# Minibinder designs against cytidylate kinase

The target was cytidylate kinase from Candidatus Hakubella thermalkaliphila.

Target sequence: MAVVTISRQKGSGGRILAHKLAKKLGYRCVGKDELLELSKKYGLLPKEFEAADERDPGFFVDDVEERYFIAMNKIIWKLAEEGDVVIIGRAGAAILQHFPHSYHIRVIAPVEDRIKRVSEKYNLSYQQATKEVERSDKNRAGYHRRIYKVEIDNPQLYDLVLNTPKLDIERTCDFLADSIKKSHARSQL

Starting binder sequence: MDIVFVFHGLEWLNEIYDEEDKKKFLDFLKEYEDNIEVIIFKNGKTFNLTGKEAIEFFEKEFKGEEK

Predicted complex (target, then binder):
Amino acid sequence: MAVVTISRQKGSGGRILAHKLAKKLGYRCVGKDELLELSKKYGLLPKEFEAADERDPGFFVDDVEERYFIAMNKIIWKLAEEGDVVIIGRAGAAILQHFPHSYHIRVIAPVEDRIKRVSEKYNLSYQQATKEVERSDKNRAGYHRRIYKVEIDNPQLYDLVLNTPKLDIERTCDFLADSIKKSHARSQL
Amino acid sequence: MDIVFVFHGLEWLNEIYDEEDKKKFLDFLKEYEDNIEVIIFKNGKTFNLTGKEAIEFFEKEFKGEEK
């Protein structure tokens, strides 16, 4: 049983890569919708989840934000213990950095490529897409820094960093899936 | 850099990869050569290898283990 975490920049194609990798592994792929549903079991209302999800709490962490990150920690640990899962975002690499048979991947892309992709996907002007990318980058970095005391871009958190605009995603996912399956089958300690 | 591999030590990597896996890894590195970086964290030290340096390092590492 293995767990894969995907840390990604908005507009990098990280969700696409995560779903392709999960499919090739035969693993569950757990993102926002799945985490929202699981969080209900930990007493979070959908509105509370949306308010806190992947956001920088700033200096002051309120009650909702505290309940959010406690729930995410518990959910992500439970998913990792169940195994055969790809987990998207929510500082999974930080939460699971010492978890055995875990593989931590960060997906990035140049900011201009990410802005273009966000502009197209959400039918936003370039200026609007720029603001969304910048906001997402700041929020995810702040969540890592303030809650887990790590820098999201620190390579020590990951086993692999992928820059998607030039990457052959399909071939890379084939390589990774084969490596992860063989590593899990042979490494039983 | 298109791909950065990060290794936390090397011991378990060599225990897991058979000869086919080692060949696939080296072939993958050679395909991306100028766009690859390998960072190795071992014994409190950090080693950064790029391009041909990374390929040569793993060629030696995989051969040395067989002997």
């Amino acid at each position: 049983m293995a767990v894969v975490t995907i840390s990604r920049q908005k507009g990098s194609g990280g969700r696409i890569l995560a779903h392709k990798l999960a499919k090739k592994l035969g693993y569950r792929c757990v993102g926002k919708d799945e985490l929202l549903e699981l969080s209900k079991k930990y007493g979070l209302l959908p509105k509370e989840f949306e308010a806190a999800d992947e956001r920088d709490p700033g200096f002051f962490v309120d009650d909702v934000e505290e309940r959010y990150f406690i729930a995410m920690n518990k959910i992500i640990w439970k998913l990792a213990e169940e195994g055969d899962v790809v987990i998207i975002g929510r500082a999974g690499a930080a939460i699971l950095q010492h978890f055995p048979h875990s593989y931590h991947i960060r997906v990035i892309a140049p900011v201009e490529d990410r802005i273009k992709r966000v502009s197209e996907k959400y039918n936003l002007s370039y200026q609007q897409a720029t603001k969304e990318v910048e906001r997402s980058d700041k929020n995810r970095a702040g969540y890592h820094r303030r809650i887990y005391k790590v820098e999201i871009d620190n390579p020590q958190l990951y086993d692999l960093v992928l820059n998607t605009p030039k990457l052959d995603i399909e071939r890379t996912c084939d390589f990774l899936a084969d490596s992860i399956k063989k590593s899990h089958a042979r490494s039983q300690l | 850099m298109d791909i950065v591999f990060v290794f936390h030590g090397l011991e378990w990597l060599n225990e897991i990869y058979d000869e086919e896996d080692k060949k696939k890894f080296l072939d993958f590195l050679k395909e991306y050569e100028d766009n690859i970086e390998v960072i190795i964290f071992k014994n409190g030290k950090t080693f950064n290898l790029t391009g041909k340096e990374a390929i040569e390092f793993f060629e030696k590492e995989f051969k040395g283990e067989e002997k």

All structures and outcomes here were computed, so every statement about binding rests on a prediction and not on a measurement.

## The first strand and its neighbours

The first design combined Asp2Asn, Ile3Thr, Val4Phe and Tyr32Phe, and it ranked worse than the starting binder. Originally, the backbones of binder Asp2 and Val4 hydrogen-bonded to those of target Asn163 and Val161, as paired strands do in a sheet. Binder Ile3 lay against target Leu162 and Leu167, and binder Tyr32 also touched Leu167. The variant could not be placed reliably on the target. A polar threonine between leucines or a bulky ring at position 4 may have disturbed the pairing, but the replacements could not be judged separately.

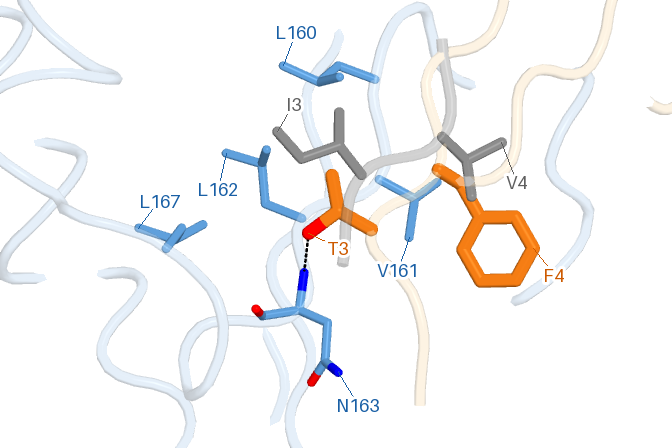
Ile3Thr and Val4Phe beside target Leu160, Val161, Leu162, Asn163 and Leu167, with old side chains in gray, new ones in orange and target residues in blue. Dashes in these pictures mark polar contacts in a single prediction; the text counts only contacts that most of the models share.

With Tyr17Phe, Phe41Ile, Asn48Asp and Leu49Phe, the binder was expected to be far weaker than the start. Binder Phe41, on the second strand, had rested against target Pro155 and Gln156, while binder Tyr17, in a loop, only grazed target Ser179. Positions 48 and 49, on the third strand, had no lasting contact with the target. No dependable complex emerged. Position 41 was a natural suspect because it had the closest contact of the four, though an effect on the binder's own fold was also possible.

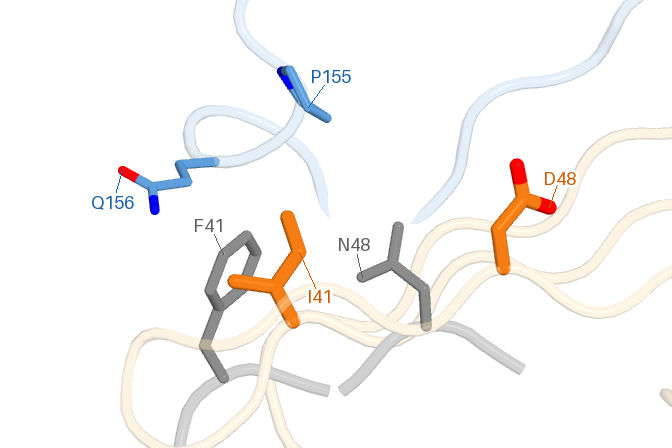
The binder replacements Phe41Ile and Asn48Asp, shown with target Pro155 and Gln156.

Phe5Met, Glu20His, Lys24Glu and Phe41Leu together ranked far worse than the start. The ring of binder Phe5 had sat against target Leu160 and Phe175, and binder Lys24, on the second helix, had formed a salt bridge with target Asp178. A glutamate there would face a like charge, although it might also attract nearby target Lys182. Binder Glu20 had made no consistent contact, and the Phe41 ring was again removed from target Pro155 and Gln156. The variant's position was too uncertain to show which change mattered.

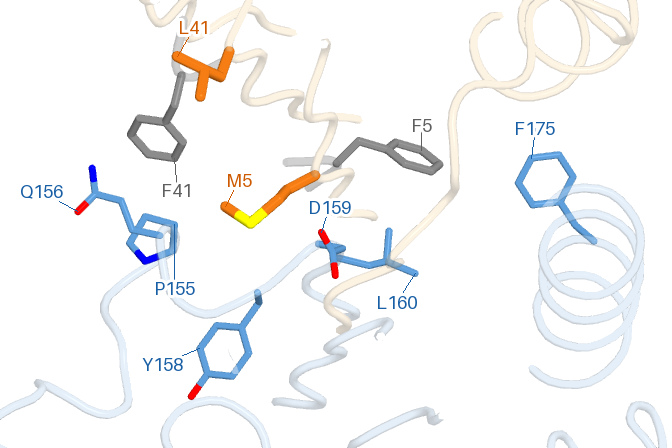
Phe41Leu and Phe5Met, with the variant laid onto the earlier design's pose, near target Pro155, Gln156, Leu160 and Phe175.

A design carrying Phe5Val, Val6Tyr, Tyr17Lys and Asp21Gln was expected to be a much weaker binder than the start. Binder Val6 had paired its backbone with target Asp159 and nestled against Pro155 and Tyr158, where a tyrosine may have been too large. Valine at position 5 offered less surface to target Leu160 and Phe175. Glutamine at 21 removed the charge behind salt bridges to target Lys182 and Arg186, and lysine at 17 put a positive charge near target Ser179. These explanations stayed tentative, since no trustworthy pose was found. The starting binder remained the current lead.

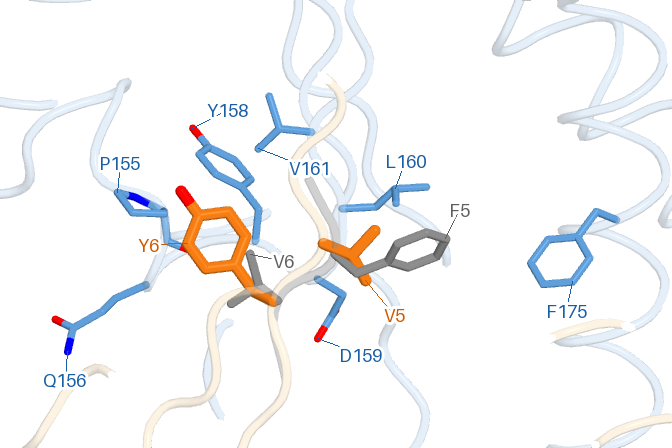
Val6Tyr and Phe5Val, with the variant laid onto the earlier design's pose, beside target Pro155, Tyr158, Asp159, Leu160 and Phe175.

## The loops and the second strand

Asp34Lys alone ranked far better than the start and became the current lead. Position 34 lay in a binder loop, and neither the aspartate nor the lysine made steady contact with the target. Elsewhere, binder Glu20 gained a salt bridge to target Lys182, and binder Tyr32 shifted its packing from target Leu167 to Arg171. The charge reversal may have steadied the binder or changed its overall electrostatics, but the contacts did not explain so large a gain.

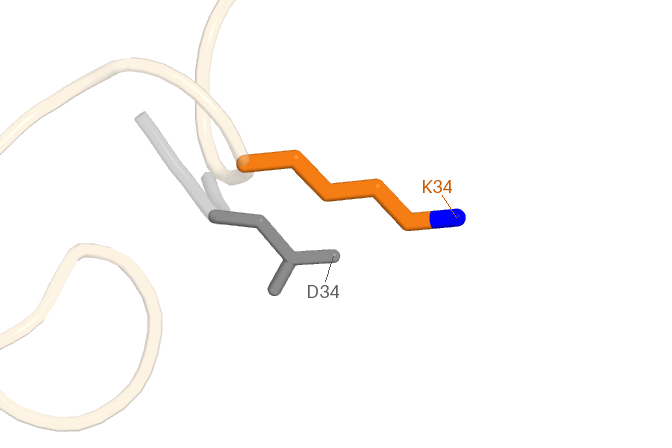
Asp34Lys on the binder, with no target residue close enough to be drawn.

Adding Asp2Gln and Asp21Glu gave a design that ranked far worse than the current lead. Binder Asp2 had been hydrogen-bonded to target Asn163 through its backbone, and binder Asp21 had leaned on target Lys182 and formed a salt bridge with it. In principle, glutamine could keep the backbone bond and glutamate the salt bridge, yet the modelled complex became unreliable. The lost charge at 2 or the extra length at either position may have been responsible.

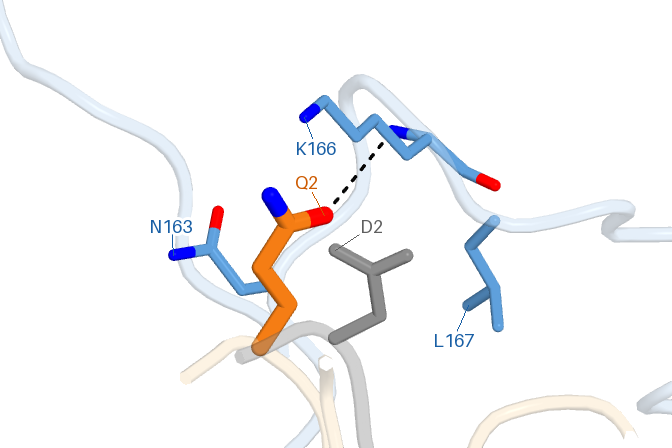
Asp2Gln on the binder, near target Asn163, Lys166 and Leu167.

Tested by itself, Phe41Leu was expected to make a far weaker binder than the current lead. The phenylalanine had covered target Pro155 and Gln156, and with leucine the binder no longer had a well-defined position. Flat aromatic rings often stack well on proline, and a branched aliphatic chain may have fitted this spot poorly. Hydrophobicity alone was evidently not enough here. The same replacement could also have accounted for the earlier result with Phe5Met, Glu20His and Lys24Glu.

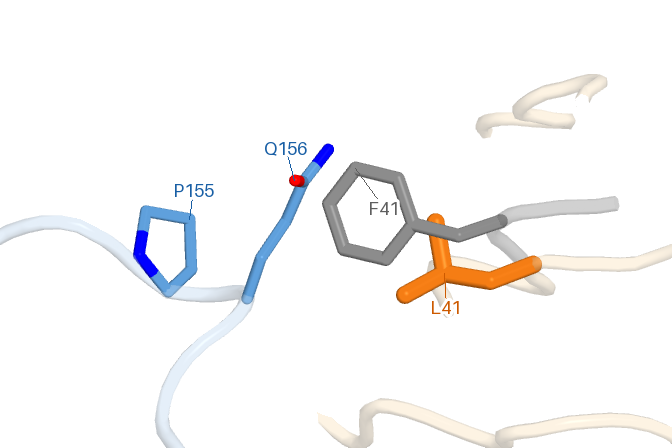
Phe41Leu on the binder's second strand, beside target Pro155 and Gln156.

## The paired strand and the flanking helices

The combination of Val4Leu, Asp18Ser, Phe57Tyr and Glu61Phe ranked better than the current lead and took its place. Binder Leu4 kept the backbone pairing with target Val161 and added side-chain packing against it, which Val4 had lacked in the preceding lead. Binder Val6 also regained its contact with target Tyr158. Position 18 gave up a faint contact with target Arg186, while 57 and 61, on the third helix, had no steady contact before or after. The longer reach of leucine was a plausible contributor, but no design isolated it, and all four replacements were carried forward.

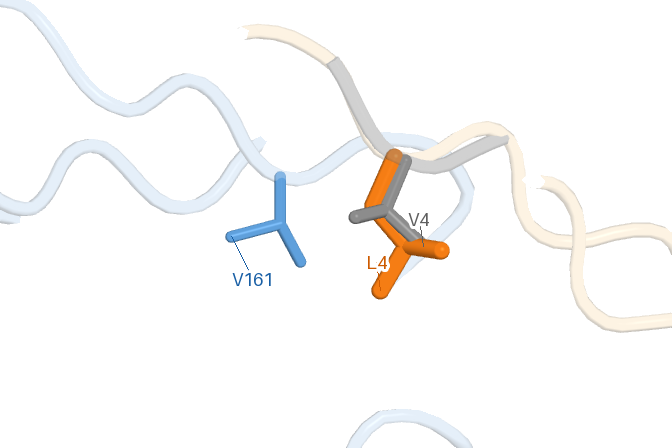
Val4Leu on the binder's first strand, beside target Val161.

Asp2Leu with Tyr32Lys was expected to be a much weaker binder than the current lead. By then, binder Tyr32 was hydrogen-bonded to target Asp168 and lay against both Asp168 and Arg171. Lysine would remove that ring and bring a positive charge close to the arginine. Leucine at position 2 exchanged a charged side chain for a greasy one where the binder's backbone met target Asn163. Either could have mattered, and the variant gave no credible pose to decide between them.

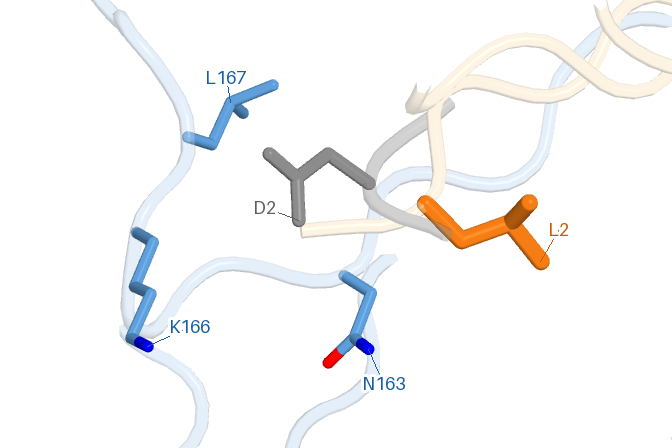
Asp2Leu, with the variant laid onto the earlier design's pose, near target Asn163, Lys166 and Leu167.

Ile16Ser and Phe25Gln together ranked about the same as the current lead, which was retained. Binder Ile16, on the first helix, had only brushed target Ser183 and Arg186, and the serine brushed Lys182 and Ser183 instead. Phenylalanine and glutamine at position 25 both made marginal contact with target Phe175. Such peripheral positions apparently tolerated polar side chains, unless the two effects cancelled.

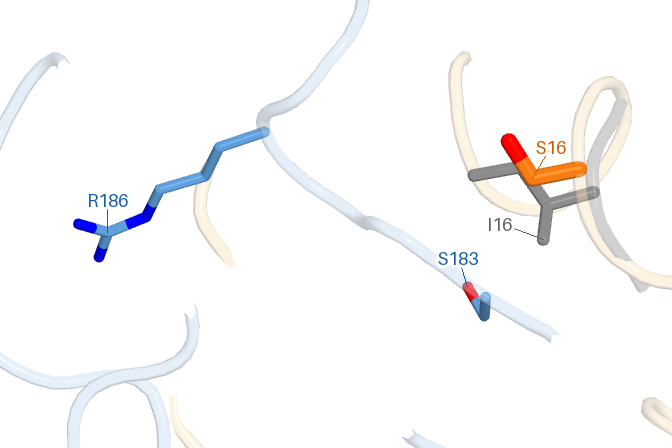
Ile16Ser on the binder's first helix, near target Ser183 and Arg186.

The design with Ile3Val and Glu31Asp, each shorter by one carbon, ranked worse than the current lead. Binder Val3 still met target Leu162 but no longer reached Leu167. Binder Asp31 preserved the salt bridge to target Arg171, while neighbouring Tyr32 lost its hydrogen bond and packing with target Asp168. This end of the interface seemed to benefit from the longer side chains, although the loss could not be assigned to either one.

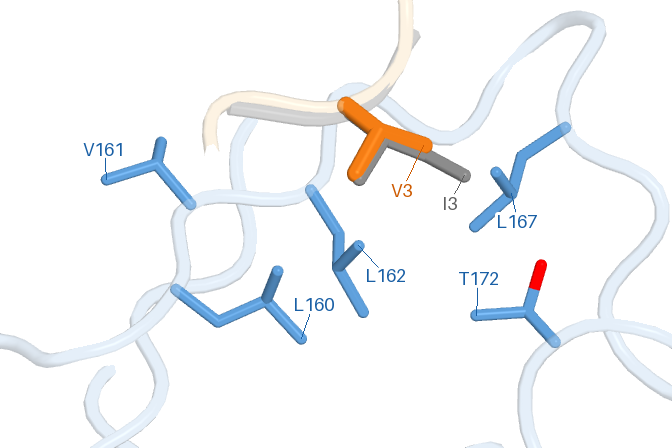
Ile3Val on the binder, among target Leu160, Val161, Leu162, Leu167 and Thr172.

Pairing Ile16Ser with Phe41Asn produced what was expected to be a stronger binder, and this became the current lead. Binder Asn41 traded the ring's packing on target Pro155 and Gln156 for a hydrogen bond to Gln156. Binder Ser16 only grazed target Lys182. Binder Trp12 settled against target Ser183, and binder Val6 lost its contact with target Tyr158.

Ile16Ser had already appeared in a design that ranked level with its lead, which pointed toward Asn41 without proving its role. Position 41 seemed to accept either a flat ring or an amide able to bond with the target's glutamine, and leucine and isoleucine offered neither.

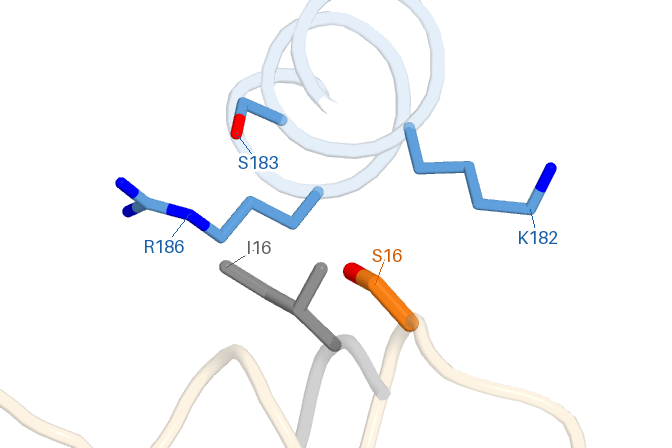
Ile16Ser on the binder, shown with target Lys182, Ser183 and Arg186.

## The hydrophobic centre

Leu4Pro, as a single replacement, ranked far worse than the current lead. Binder Leu4 had both packed against target Val161 and hydrogen-bonded to its backbone. Proline has no backbone NH to donate, and its ring restricts the shape of a strand. It probably broke the pairing, which would fit the lack of any reliable pose.

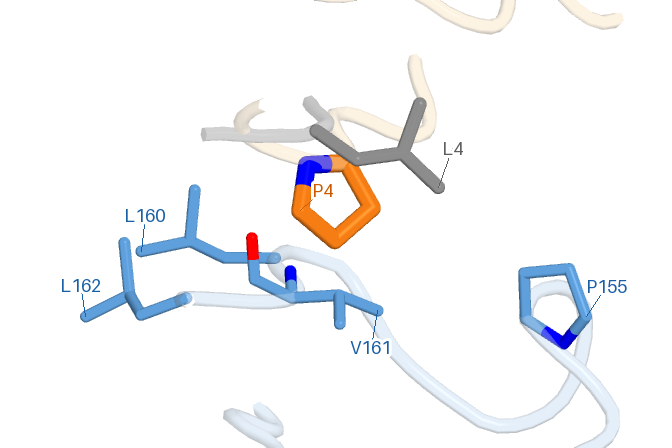
Leu4Pro, with the variant laid onto the earlier design's pose, near target Pro155, Leu160, Val161 and Leu162.

Asp2Asn, Phe25Leu, Phe28Tyr and Ile39Val were together expected to yield a far weaker binder than the current lead. Binder Asn2 kept the backbone bond to target Asn163. Binder Tyr28 kept its packing on target Arg171, Thr172 and Phe175 and added a hydrogen bond to Thr172. However, position 25, which in this lead rested on target Phe175, hardly reached it as leucine, and binder Val39 left target Pro155 and only skimmed Gln156. New contacts from binder Leu4 to target Pro155 and from binder Glu31 to target Arg171 did not rescue the design. Thinner packing or a partly buried hydroxyl might have contributed, but the contacts did not clearly account for the size of the drop.

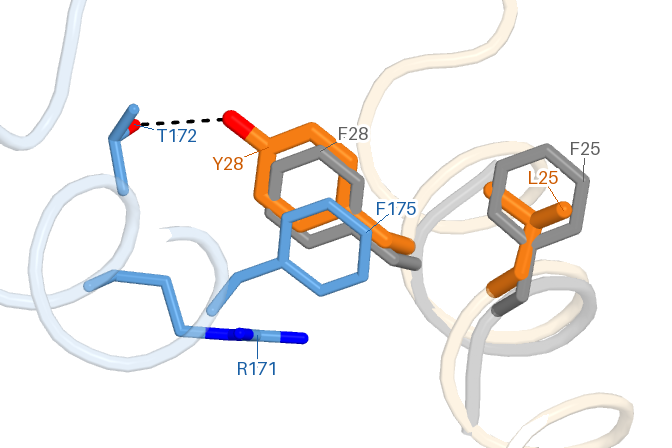
Phe28Tyr and Phe25Leu on the binder's second helix, facing target Arg171, Thr172 and Phe175.

Phe5Ile on its own ranked worse than the current lead. The isoleucine still touched target Leu160 but lost Phe175. Binder Phe25 also came away from target Phe175, and binder Trp12 from target Ser183. Binder Asp21 gained a salt bridge to target Arg186 and escaped the like charge of target Asp178, but that did not make up the difference. The Phe5 ring probably bridged the target's strand and helix in a way that a smaller or non-aromatic side chain could not, consistent with the earlier methionine and valine designs.

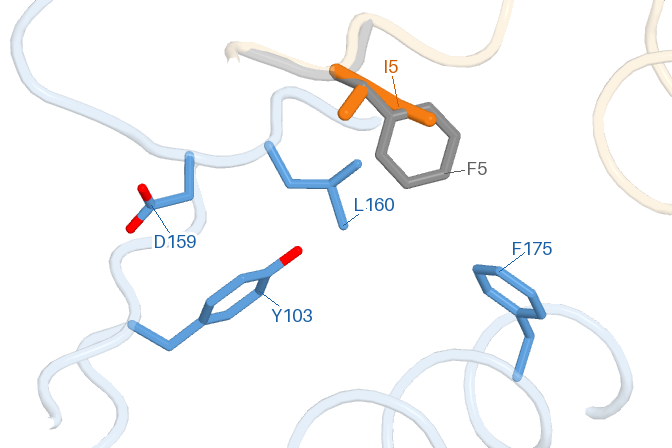
Phe5Ile on the binder, surrounded by target Tyr103, Asp159, Leu160 and Phe175.

## What the target asks of a binder

The best design overall carried Val4Leu, Ile16Ser, Asp18Ser, Asp34Lys, Phe41Asn, Phe57Tyr and Glu61Phe. It ranked far better than the start, and its interface was predicted with confidence.

Final binder sequence: MDILFVFHGLEWLNESYSEEDKKKFLDFLKEYEKNIEVIINKNGKTFNLTGKEAIEYFEKFFKGEEK

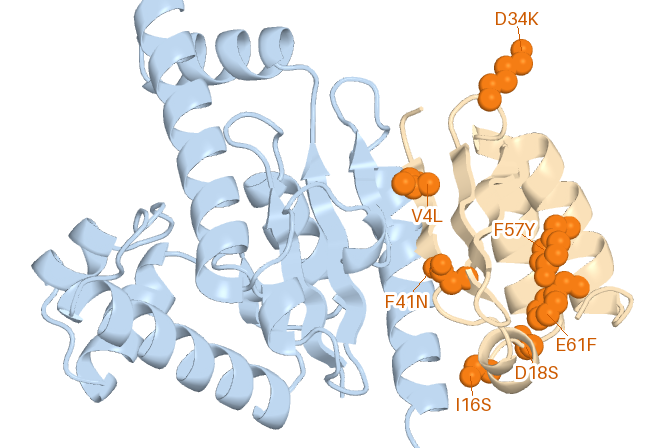
The whole final complex, with the target in pale blue, the binder in pale orange and side chains that differ from the start as orange spheres.

The predictions favored a binder strand whose backbone at positions 2, 4 and 6 paired with target Asn163, Val161 and Asp159. Along it they preferred isoleucine at 3 to reach both target leucines, 162 and 167, leucine at 4 against target Val161, and phenylalanine at 5 against target Leu160 and Phe175. Binder Phe28 and Ile39 extended this hydrophobic cover over target Phe175 and Pro155, although neither was tested alone.

Around that centre, the best-ranked design placed acidic side chains at binder 21 and 31, opposite target Lys182 and Arg171, with binder Tyr32 lying against the arginine. At binder 41, the predictions favored asparagine bonded to target Gln156 and also accepted phenylalanine. Lysine at binder 34 was strongly preferred to aspartate despite making no steady contact.

The clearest things to avoid were proline at binder 4, isoleucine at 5 and leucine at 41, each of which lowered the ranking by itself. Every design that replaced binder Asp2 or Asp21, or shortened Ile3, also ranked worse, but always alongside other replacements, so the case for keeping those residues was less certain.